Mutating a nanobody against YceD

The surface our nanobody covers is a patchwork of helix, strand and loop, with acidic side chains lying among hydrophobic ones. It belongs to YceD, the large ribosomal RNA subunit accumulation protein of Tolumonas. Every structure here is a computer model, and every effect on binding is predicted from those models rather than measured.

The target sequence is: MQKVKLPIKIDPVRCAAKRLDYQGIVEAKHMPRLAESSKRIVGDIEATLSLFTDAQGLVVLQGTAEVTLIVECQRCSGEFEYHCKAAFSYTPLLKNTIEDELPESYELVELDENGEFDLNELLEDELILSMPIVAMHPEDECPMAGAQMTWGEINPADERPNPFAVLTSLKRK

The starting nanobody is: QVQLQESGGGLVQAGGSLRLSCAASGNRALLRYMGWYRQAPGKEREFVAAIKKDGEIEYADSVKGRFTISRDNAKNTVYLQMNSLKPEDTAVYYCASLGGIYWGQGTQVTVSS

In silico complex, binder last:
């Protein structure tokens, strides 16, 4: 199943006038900040984007982004897949935009001198925002969570990333 | 575009407290994920604390229980309350957005013994 590559630059005013919808991918190579925020990106970013004018006359770009990342668990140092998903609604910052009057549901995107924004940068911002600040396995999937006796009394020596210290801590119930 | 301005740093004795402020302005989408990092002389910049608009908060282990991050969404301001300060907390503290993509100029915190 082949997916269409999304454009890098979008003129949201023109696209909203045409009520364009996009569904496709952004290649992982265009997401350097997301890559630096994880161990690596698995595959490509899948995204949808709809551009339209809402009932109040605002230009809206609304969509979703998702990607699978490999991240490092901060509890056990093991790698795991994290499925990032983001949904967003933006309105472009135009000369007549009054920020304090915008609906809270809309975020702002700034346009360059050609009236365009960088879709890769916007999607990357949304995906970074959707990541946990500190990545950890779900408790029931983490080797360091052990059997059932996880953290009532933690021996500092056994907390070091050391196989025998970790195993000693996990095996004591 | 985002502008971040830290304030509240200074010299304090060990065991004391300081409250840092980060006044933020610019594109509100970029202010939904804010945090504090610090850099001691000769060391790499390290994570201290972060807060998202949805209320998710995390701390570095070295500051848990002593530091508290908070935000005032009406003022677009993020705070770092630093209690029980230690000499090893001495550093330039940087406000950041989106996990370190945008940075302020930093404010010096010096903790004397």
């Amino acid at each position: 199943m082949q997916k269409v590559k999304l454009p890098i630059k979008i003129d949201p005013v023109r696209c909203a006038a045409k009520r364009l919808d996009y569904q496709g991918i952004v290649e992982a190579k265009h997401m350097p900040r997301l890559a630096e925020s994880s161990k690596r990106i698995v595959g490509d970013i899948e995204a949808t984007l709809s551009l339209f004018t809402d009932a109040q006359g605002l230009v809206v770009l609304q969509g979703t982004a998702e990607v699978t990342l490999i991240v490092e668990c901060q509890r056990c140092s093991g790698e795991f897949e994290y499925h990032c998903k983001a949904a967003f609604s933006y309105t472009p910052l135009l000369k007549n935009t009054i920020e304090d009057e915008l609906p809270e549901s809309y975020e702002l995107v700034e346009l360059d001198e050609n009236g365009e924004f960088d879709l890769n940068e916007l999607l990357e911002d949304e995906l970074i925002l959707s990541m946990p600040i500190v990545a950890m396995h779900p408790e029931d999937e983490c080797p360091m969570a052990g059997a059932q006796m996880t953290w009532g009394e933690i021996n500092p020596a056994d907390e070091r990333p050391n196989p025998f210290a970790v195993l000693t801590s996990l095996k004591r119930k | 575009q985002v502008q971040l301005q830290e304030s509240g740093g200074g010299l304090v004795q060990a065991g004391g407290s300081l409250r840092l402020s980060c006044a933020a302005s610019g594109n509100r989408a970029l202010l939904r994920y804010m945090g504090w990092y610090r850099q001691a002389p000769g060391k790499e910049r390290e994570f201290v604390a972060a807060i998202k608009k949805d209320g998710e908060i995390e701390y570095a282990d070295s500051v848990k229980g002593r530091f508290t991050i908070s935000r005032d969404n009406a003022k677009n301001t993020v705070y770092l309350q630093m209690n029980s300060l230690k000499p090893e907390d001495t550093a330039v503290y940087y406000c950041a957005s989106l996990g370190g993509i945008y940075w302020g100029q930093g404010t010096q915190v010096t903790v004397s013994s």

Numbering runs sequentially along each chain, not by an antibody scheme. All mutations are in the binder, and each mutant is made from and compared with the current lead, initially the starting design.

We begin with arginine 32 to serine in CDR1 and isoleucine 51 to phenylalanine in CDR2, and predicted binding is far weaker. In the lead, Arg32 hydrogen-bonds to the target's Tyr90, forms a salt bridge with its Glu126 and lies against its Glu107 and Leu129. The binder's Ile51 only grazes target Ile133. The mutant has no reliable binding mode. Losing the arginine looks costly, but we cannot separate the mutations.

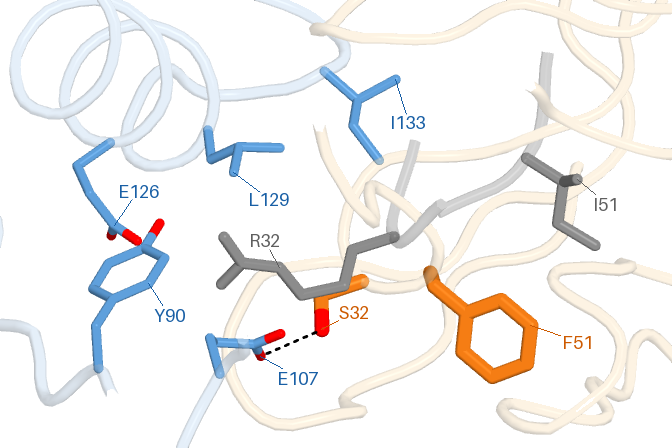
Arginine 32 to serine and isoleucine 51 to phenylalanine, with old side chains gray, new ones orange, and target Tyr90, Glu107, Glu126, Leu129 and Ile133 blue. The close-ups each come from a single predicted structure, whose polar contacts are dashed; the discussion ignores those that don't recur across predictions.

Arginine 28 to aspartate, in CDR1, underperforms badly in silico. Arg28 donates hydrogen bonds to the backbone of the target's Pro103 and Tyr106. Aspartate cannot do that, and it brings negative charge to an acidic loop, which may be why no convincing complex emerges.

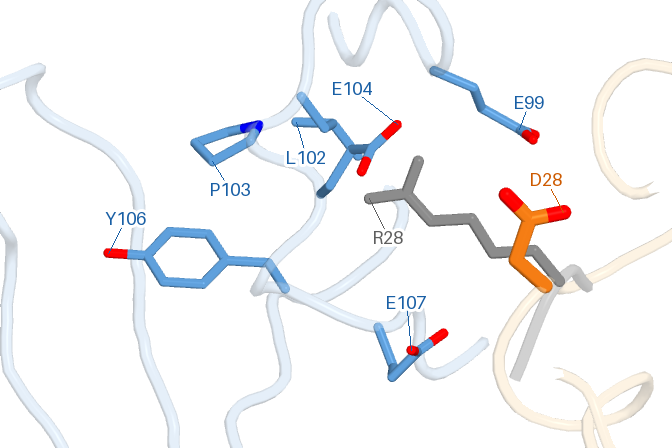
Arginine 28 to aspartate, overlaid on the lead's pose, near target Glu99, Pro103, Glu104 and Tyr106.

With lysine 52 to phenylalanine in CDR2 and tyrosine 102 to arginine in CDR3, the nanobody is predicted to bind much more weakly. Lys52 rests on the target's Leu129 and Ile133 and hydrogen-bonds to the backbone of its Leu129 and Met131. The binder's Tyr102 has no lasting contact. The mutant's placement is uncertain, and I suspect the loss of lysine's amino group, though the pairing leaves that open.

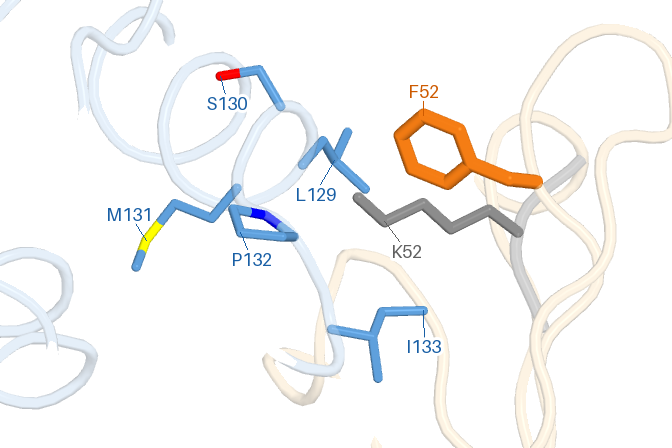
Lysine 52 to phenylalanine, beside target Leu129, Met131 and Ile133.

Alanine 50 to aspartate, also in CDR2, makes predicted binding far weaker. Alanine's methyl group sits against the target's Ile133, whereas the mutant cannot be positioned with confidence. Burying a charge beside that hydrocarbon is probably expensive.

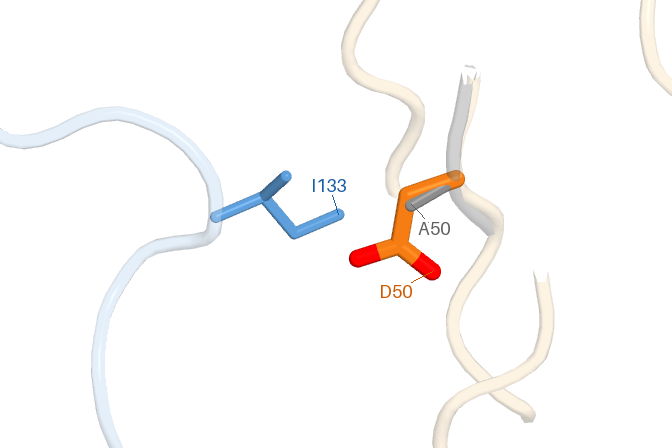
Alanine 50 to aspartate, overlaid on the lead's pose, with target Ile133.

Glutamate 58 to phenylalanine underperforms by a wide margin in silico. This CDR2 glutamate leans on the target's Ile133 and Val134, so a hydrophobic replacement might seem natural, yet no dependable pose results. The ring may be too bulky, but the contacts do not settle it.

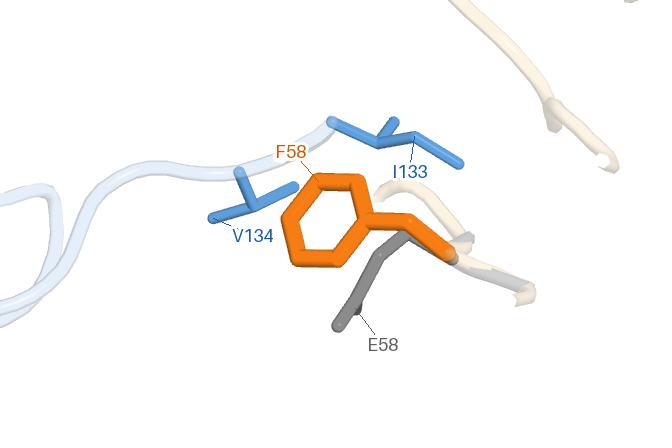
Glutamate 58 to phenylalanine, next to target Ile133 and Val134.

Next come isoleucine 57 to methionine in CDR2 and tyrosine 102 to serine in CDR3, and this mutant is predicted to bind far more weakly. Either residue at 57 just brushes the target's Ile133, and neither residue at 102 holds a contact. The binder nevertheless moves, and its Asn27 and Glu56 lose hydrogen bonds to the backbone of target Leu108 and Ile133, respectively. The effect seems indirect.

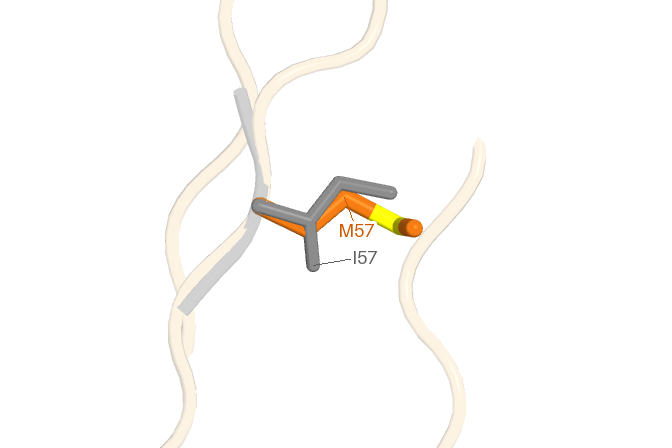
Isoleucine 57 to methionine, with the old binder overlaid on the new pose and no target residue close enough to draw.

Glycine 99 to leucine, in CDR3, is predicted to bind more tightly. Glycine made no consistent contact. Leucine settles against the target's helical Asp125, Ile128 and Leu129, and its backbone hydrogen-bonds to target Arg33. The pose adjusts, and the binder's Leu98 and Ile101 give up their packing, but covering that partly hydrophobic patch apparently outweighs the loss. This becomes the current lead.

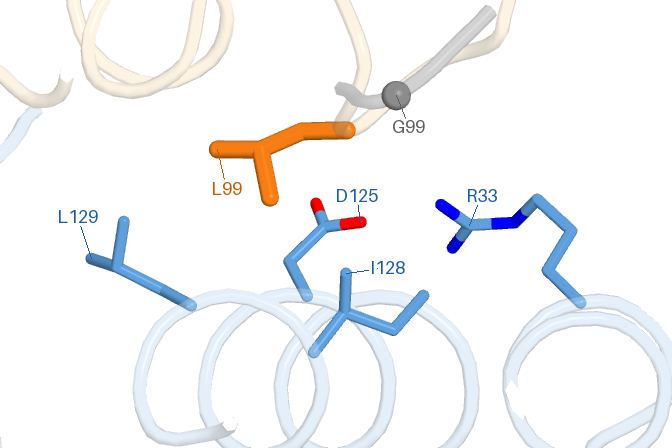
Glycine 99 to leucine, with the old binder overlaid on the new pose, among target Arg33, Asp125, Ile128 and Leu129.

For arginine 32 to valine, predicted binding falls steeply. Valine is short and uncharged, so it cannot reproduce the hydrogen bond to the target's Tyr90 or the salt bridge to its Glu126, and no trustworthy pose is found. This time the loss traces to position 32 alone.

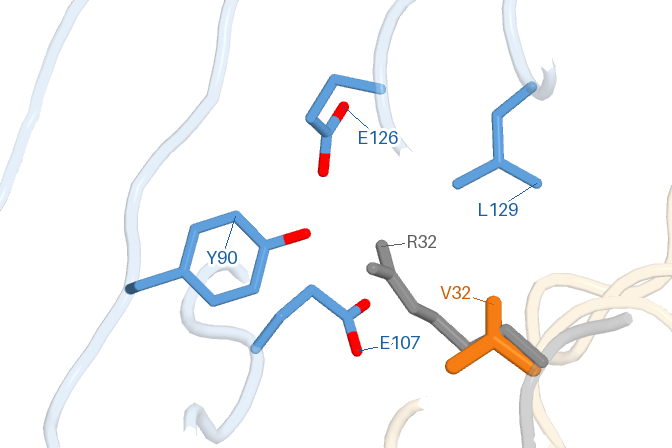
Arginine 32 to valine, with target Tyr90, Glu107, Glu126 and Leu129.

Pairing asparagine 27 to aspartate with arginine 32 to glutamine, both in CDR1, gives much weaker predicted binding. Glutamine still lies against the target's Glu107 and Leu129 but loses the links to its Tyr90 and Glu126. Asp27 touches target Glu110, as asparagine did, but now puts like charges together. Either mutation could hurt, and new salt bridges from the binder's Arg28 and Lys53 do not compensate.

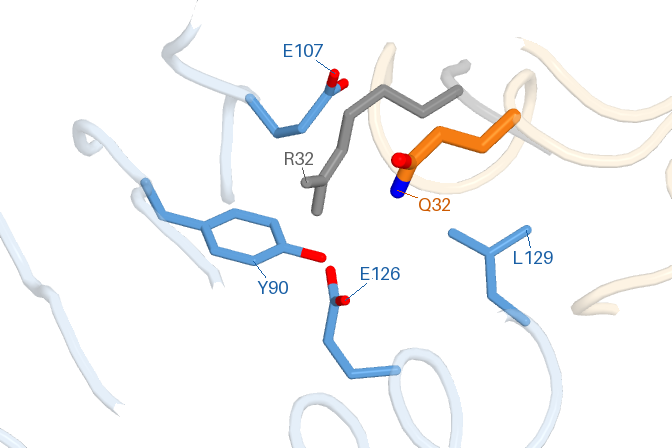
Arginine 32 to glutamine, with target Tyr90, Glu107, Glu126 and Leu129.

The mutant carrying arginine 28 to tyrosine in CDR1 and leucine 98 to valine in CDR3 underperforms in silico. Tyr28 keeps arginine's contact with the target's Leu108, but loses its contact with Leu102 and its hydrogen bond to the Tyr106 backbone. In a shifted pose, Val98 meets target Phe164, where leucine only skimmed target Ile128. Losing the arginine plausibly outweighs the new packing, though neither mutation is isolated.

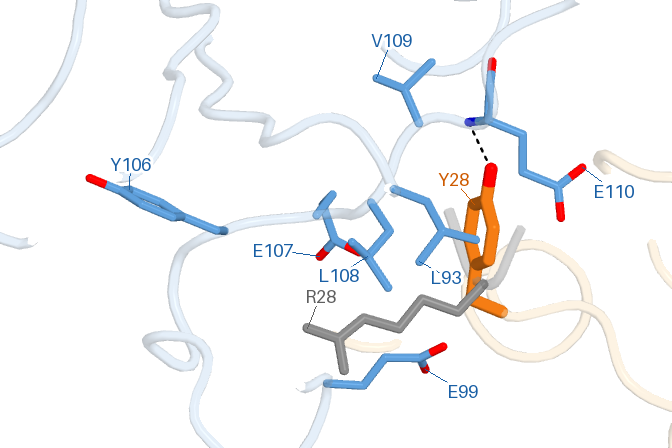
Arginine 28 to tyrosine, near target Glu99, Tyr106 and Leu108.

Glycine 100 to aspartate, in CDR3, is predicted to bind much more weakly. Glycine lightly touched the target's Arg33, and aspartate finds no stable partner. The binder shifts, its Leu99 losing the hydrogen bond to target Arg33 and its Tyr33 leaving target Ile128. The loop may need glycine's small size or flexibility here.

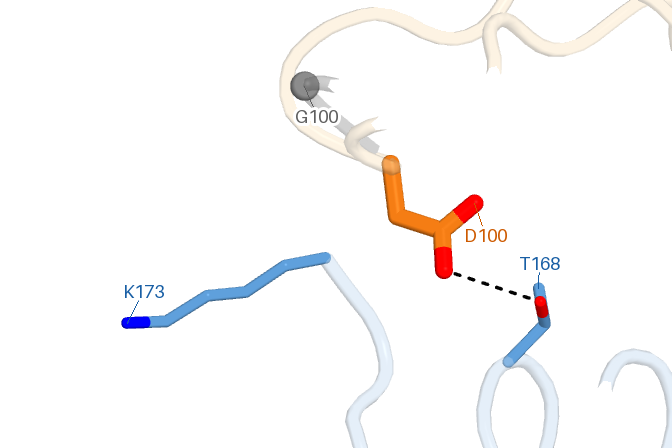
Glycine 100 to aspartate, with the old binder overlaid on the new pose, near target Thr168 and Lys173.

Arginine 32 to tyrosine falls far short of the current lead in silico. Tyrosine is large and can hydrogen-bond, yet the arginine's network with the target's Tyr90 and Glu126 gives way to an uncertain pose. Alongside serine, valine and glutamine, this suggests that the site wants reach and positive charge together.

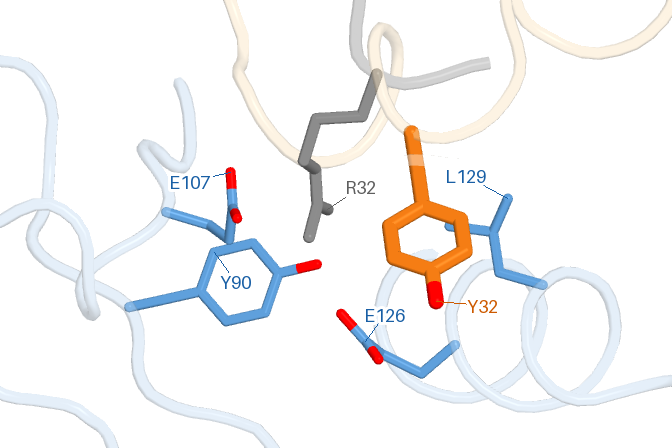
Arginine 32 to tyrosine, with target Tyr90, Glu107, Glu126 and Leu129.

With isoleucine 101 to aspartate and tyrosine 102 to glutamine, both in CDR3, predicted binding is stronger. Ile101 hardly reached the target's Arg33, and Tyr102 had no regular partner. Now Asp101 lies against target Leu167 and Leu170, Gln102 meets target Arg172, and the binder's Ala50 picks up target Phe164. Engaging the target's C-terminal stretch may explain the gain, although aspartate is an odd partner for leucines and we cannot divide the credit. Both mutations join the current lead.

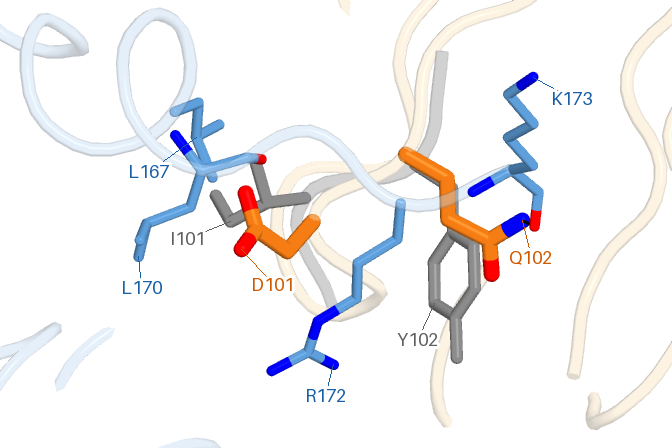
Isoleucine 101 to aspartate and tyrosine 102 to glutamine, with the old binder overlaid on the new pose, beside target Leu167, Leu170 and Arg172.

Leucine 99 to glycine together with aspartate 101 to isoleucine underperforms heavily in silico. These reversions remove the contacts of position 99 with the target's Arg33, Asp125, Ile128 and Leu129. Ile101 leaves target Leu167 and Leu170 and only grazes its Ser37 and Ile128 as the binder moves. Gln102 is evidently not enough by itself.

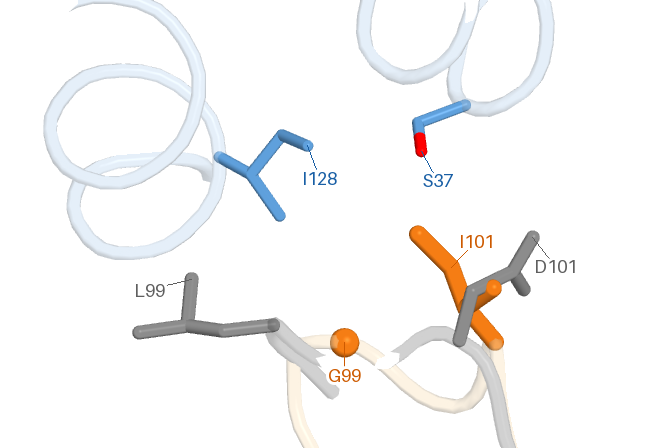
Leucine 99 to glycine and aspartate 101 to isoleucine, with the old binder overlaid on the new pose, near target Ser37 and Ile128.

In CDR2, aspartate 54 to glutamate and glutamate 56 to aspartate make predicted binding much weaker. Position 54 has no persistent contact either way. Glu56 lay against the target's Ile133 and hydrogen-bonded to its backbone, while Asp56 scarcely touches it. The pose changes, and the binder's Arg28 loses its bond to the target's Tyr106 backbone. With charge unchanged, reach at 56 is my likelier explanation.

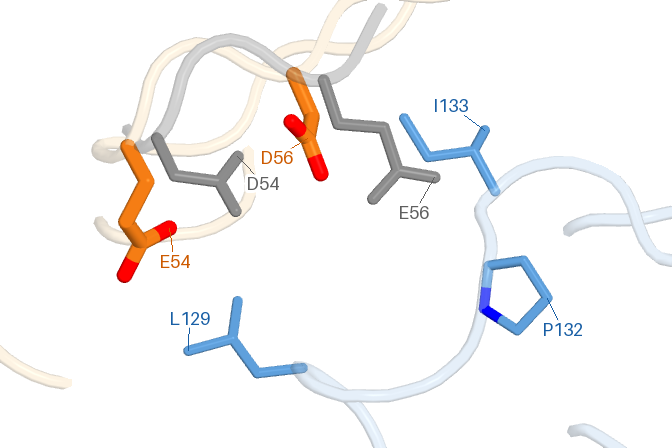
Aspartate 54 to glutamate and glutamate 56 to aspartate, with target Leu129, Pro132 and Ile133.

Leucine 99 to glycine on its own is predicted to bind far more weakly. Leucine's packing and backbone hydrogen bond dwindle to glancing contacts with the target's Arg33 and Asp125. The binder's Leu98 returns to target Asp125 without making up the difference, so Leu99 matters even with Asp101 and Gln102 present.

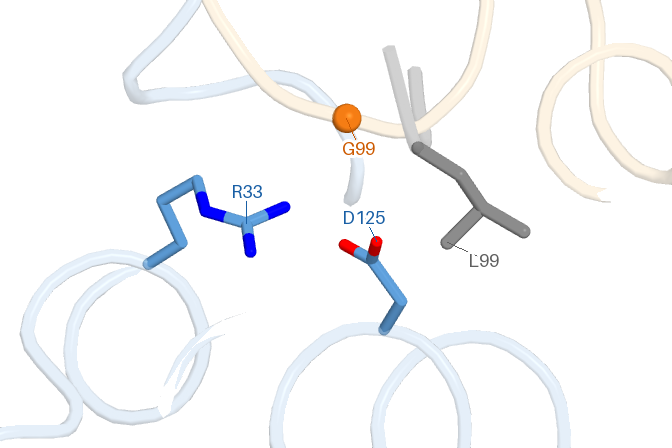
Leucine 99 to glycine, with the old binder overlaid on the new pose, beside target Arg33 and Asp125.

Alanine 29 to serine with methionine 34 to valine, both in CDR1, outperforms the current lead in silico. Alanine only brushed the target's Tyr90, Glu107 and Leu108, whereas serine hydrogen-bonds to Glu107 and the Leu108 backbone. As the pose shifts, the binder's Asn27 and Arg28 gain hydrogen bonds to target Glu99, and its Ala50 leaves target Ile133. Serine's hydroxyl is the visible candidate, but position 34, without a steady contact before or after, could act by shaping the loop. We carry both forward.

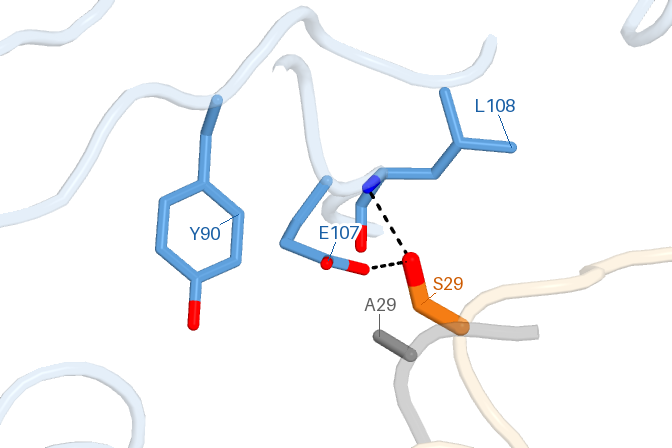
Alanine 29 to serine, with target Tyr90, Glu107 and Leu108.

Lysine 52 to arginine, in CDR2, gives weaker predicted binding. Arginine keeps the hydrogen bonds to the backbone of the target's Leu129 and Met131 but loses contact with its Ile133. The binder's Tyr33 also loses its packing on that isoleucine, and Glu56 its hydrogen bond there. The broader guanidinium group probably disturbs a snug arrangement.

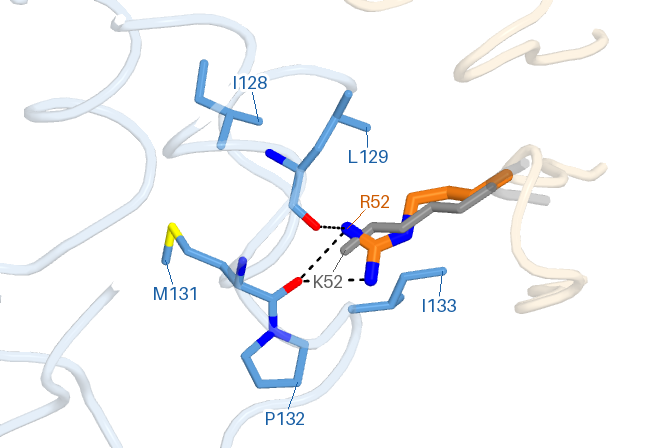
Lysine 52 to arginine, with target Leu129, Met131 and Ile133.

The best design is therefore the lead carrying Ser29, Val34, Leu99, Asp101 and Gln102. It is predicted to bind far more tightly than the starting nanobody, with a confidently modelled interface.

Its sequence is: QVQLQESGGGLVQAGGSLRLSCAASGNRSLLRYVGWYRQAPGKEREFVAAIKKDGEIEYADSVKGRFTISRDNAKNTVYLQMNSLKPEDTAVYYCASLLGDQWGQGTQVTVSS

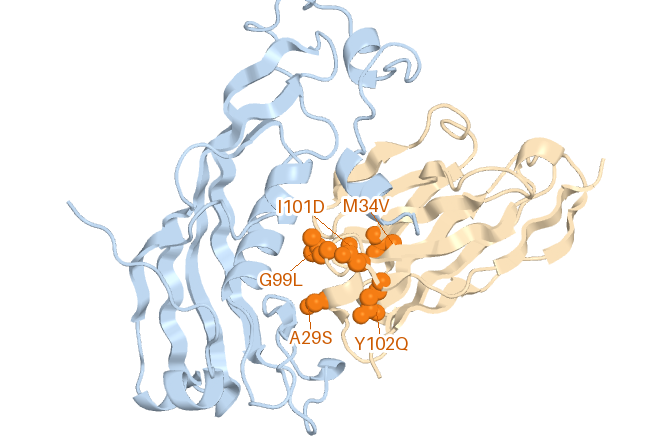
The whole final complex, with the target pale blue, the binder pale orange and side chains that differ from the start as orange spheres.

So what does this target want? Along its acidic loop and strand, the predictions favor hydrogen-bond donors and positive charge: binder Arg28 for the exposed backbone, Arg32 for target Tyr90, Glu107 and Glu126, and Ser29, tested only with Val34, for target Glu107 and Leu108. Around target Ile133 they favor a close fit, with lysine at binder position 52, small Ala50, and glutamates at 56 and 58. The target's Ile128 and Leu129 suit hydrophobic cover from binder Tyr33 and Leu99, with glycine kept at 100. Asp101 and Gln102 are favored as a pair, though their contacts are less consistent across the models.

The predictions argue against replacing either CDR1 arginine, adding aspartate at 28, 50 or 100, putting extra bulk at 52 or 58, and taking the side chain away from position 99.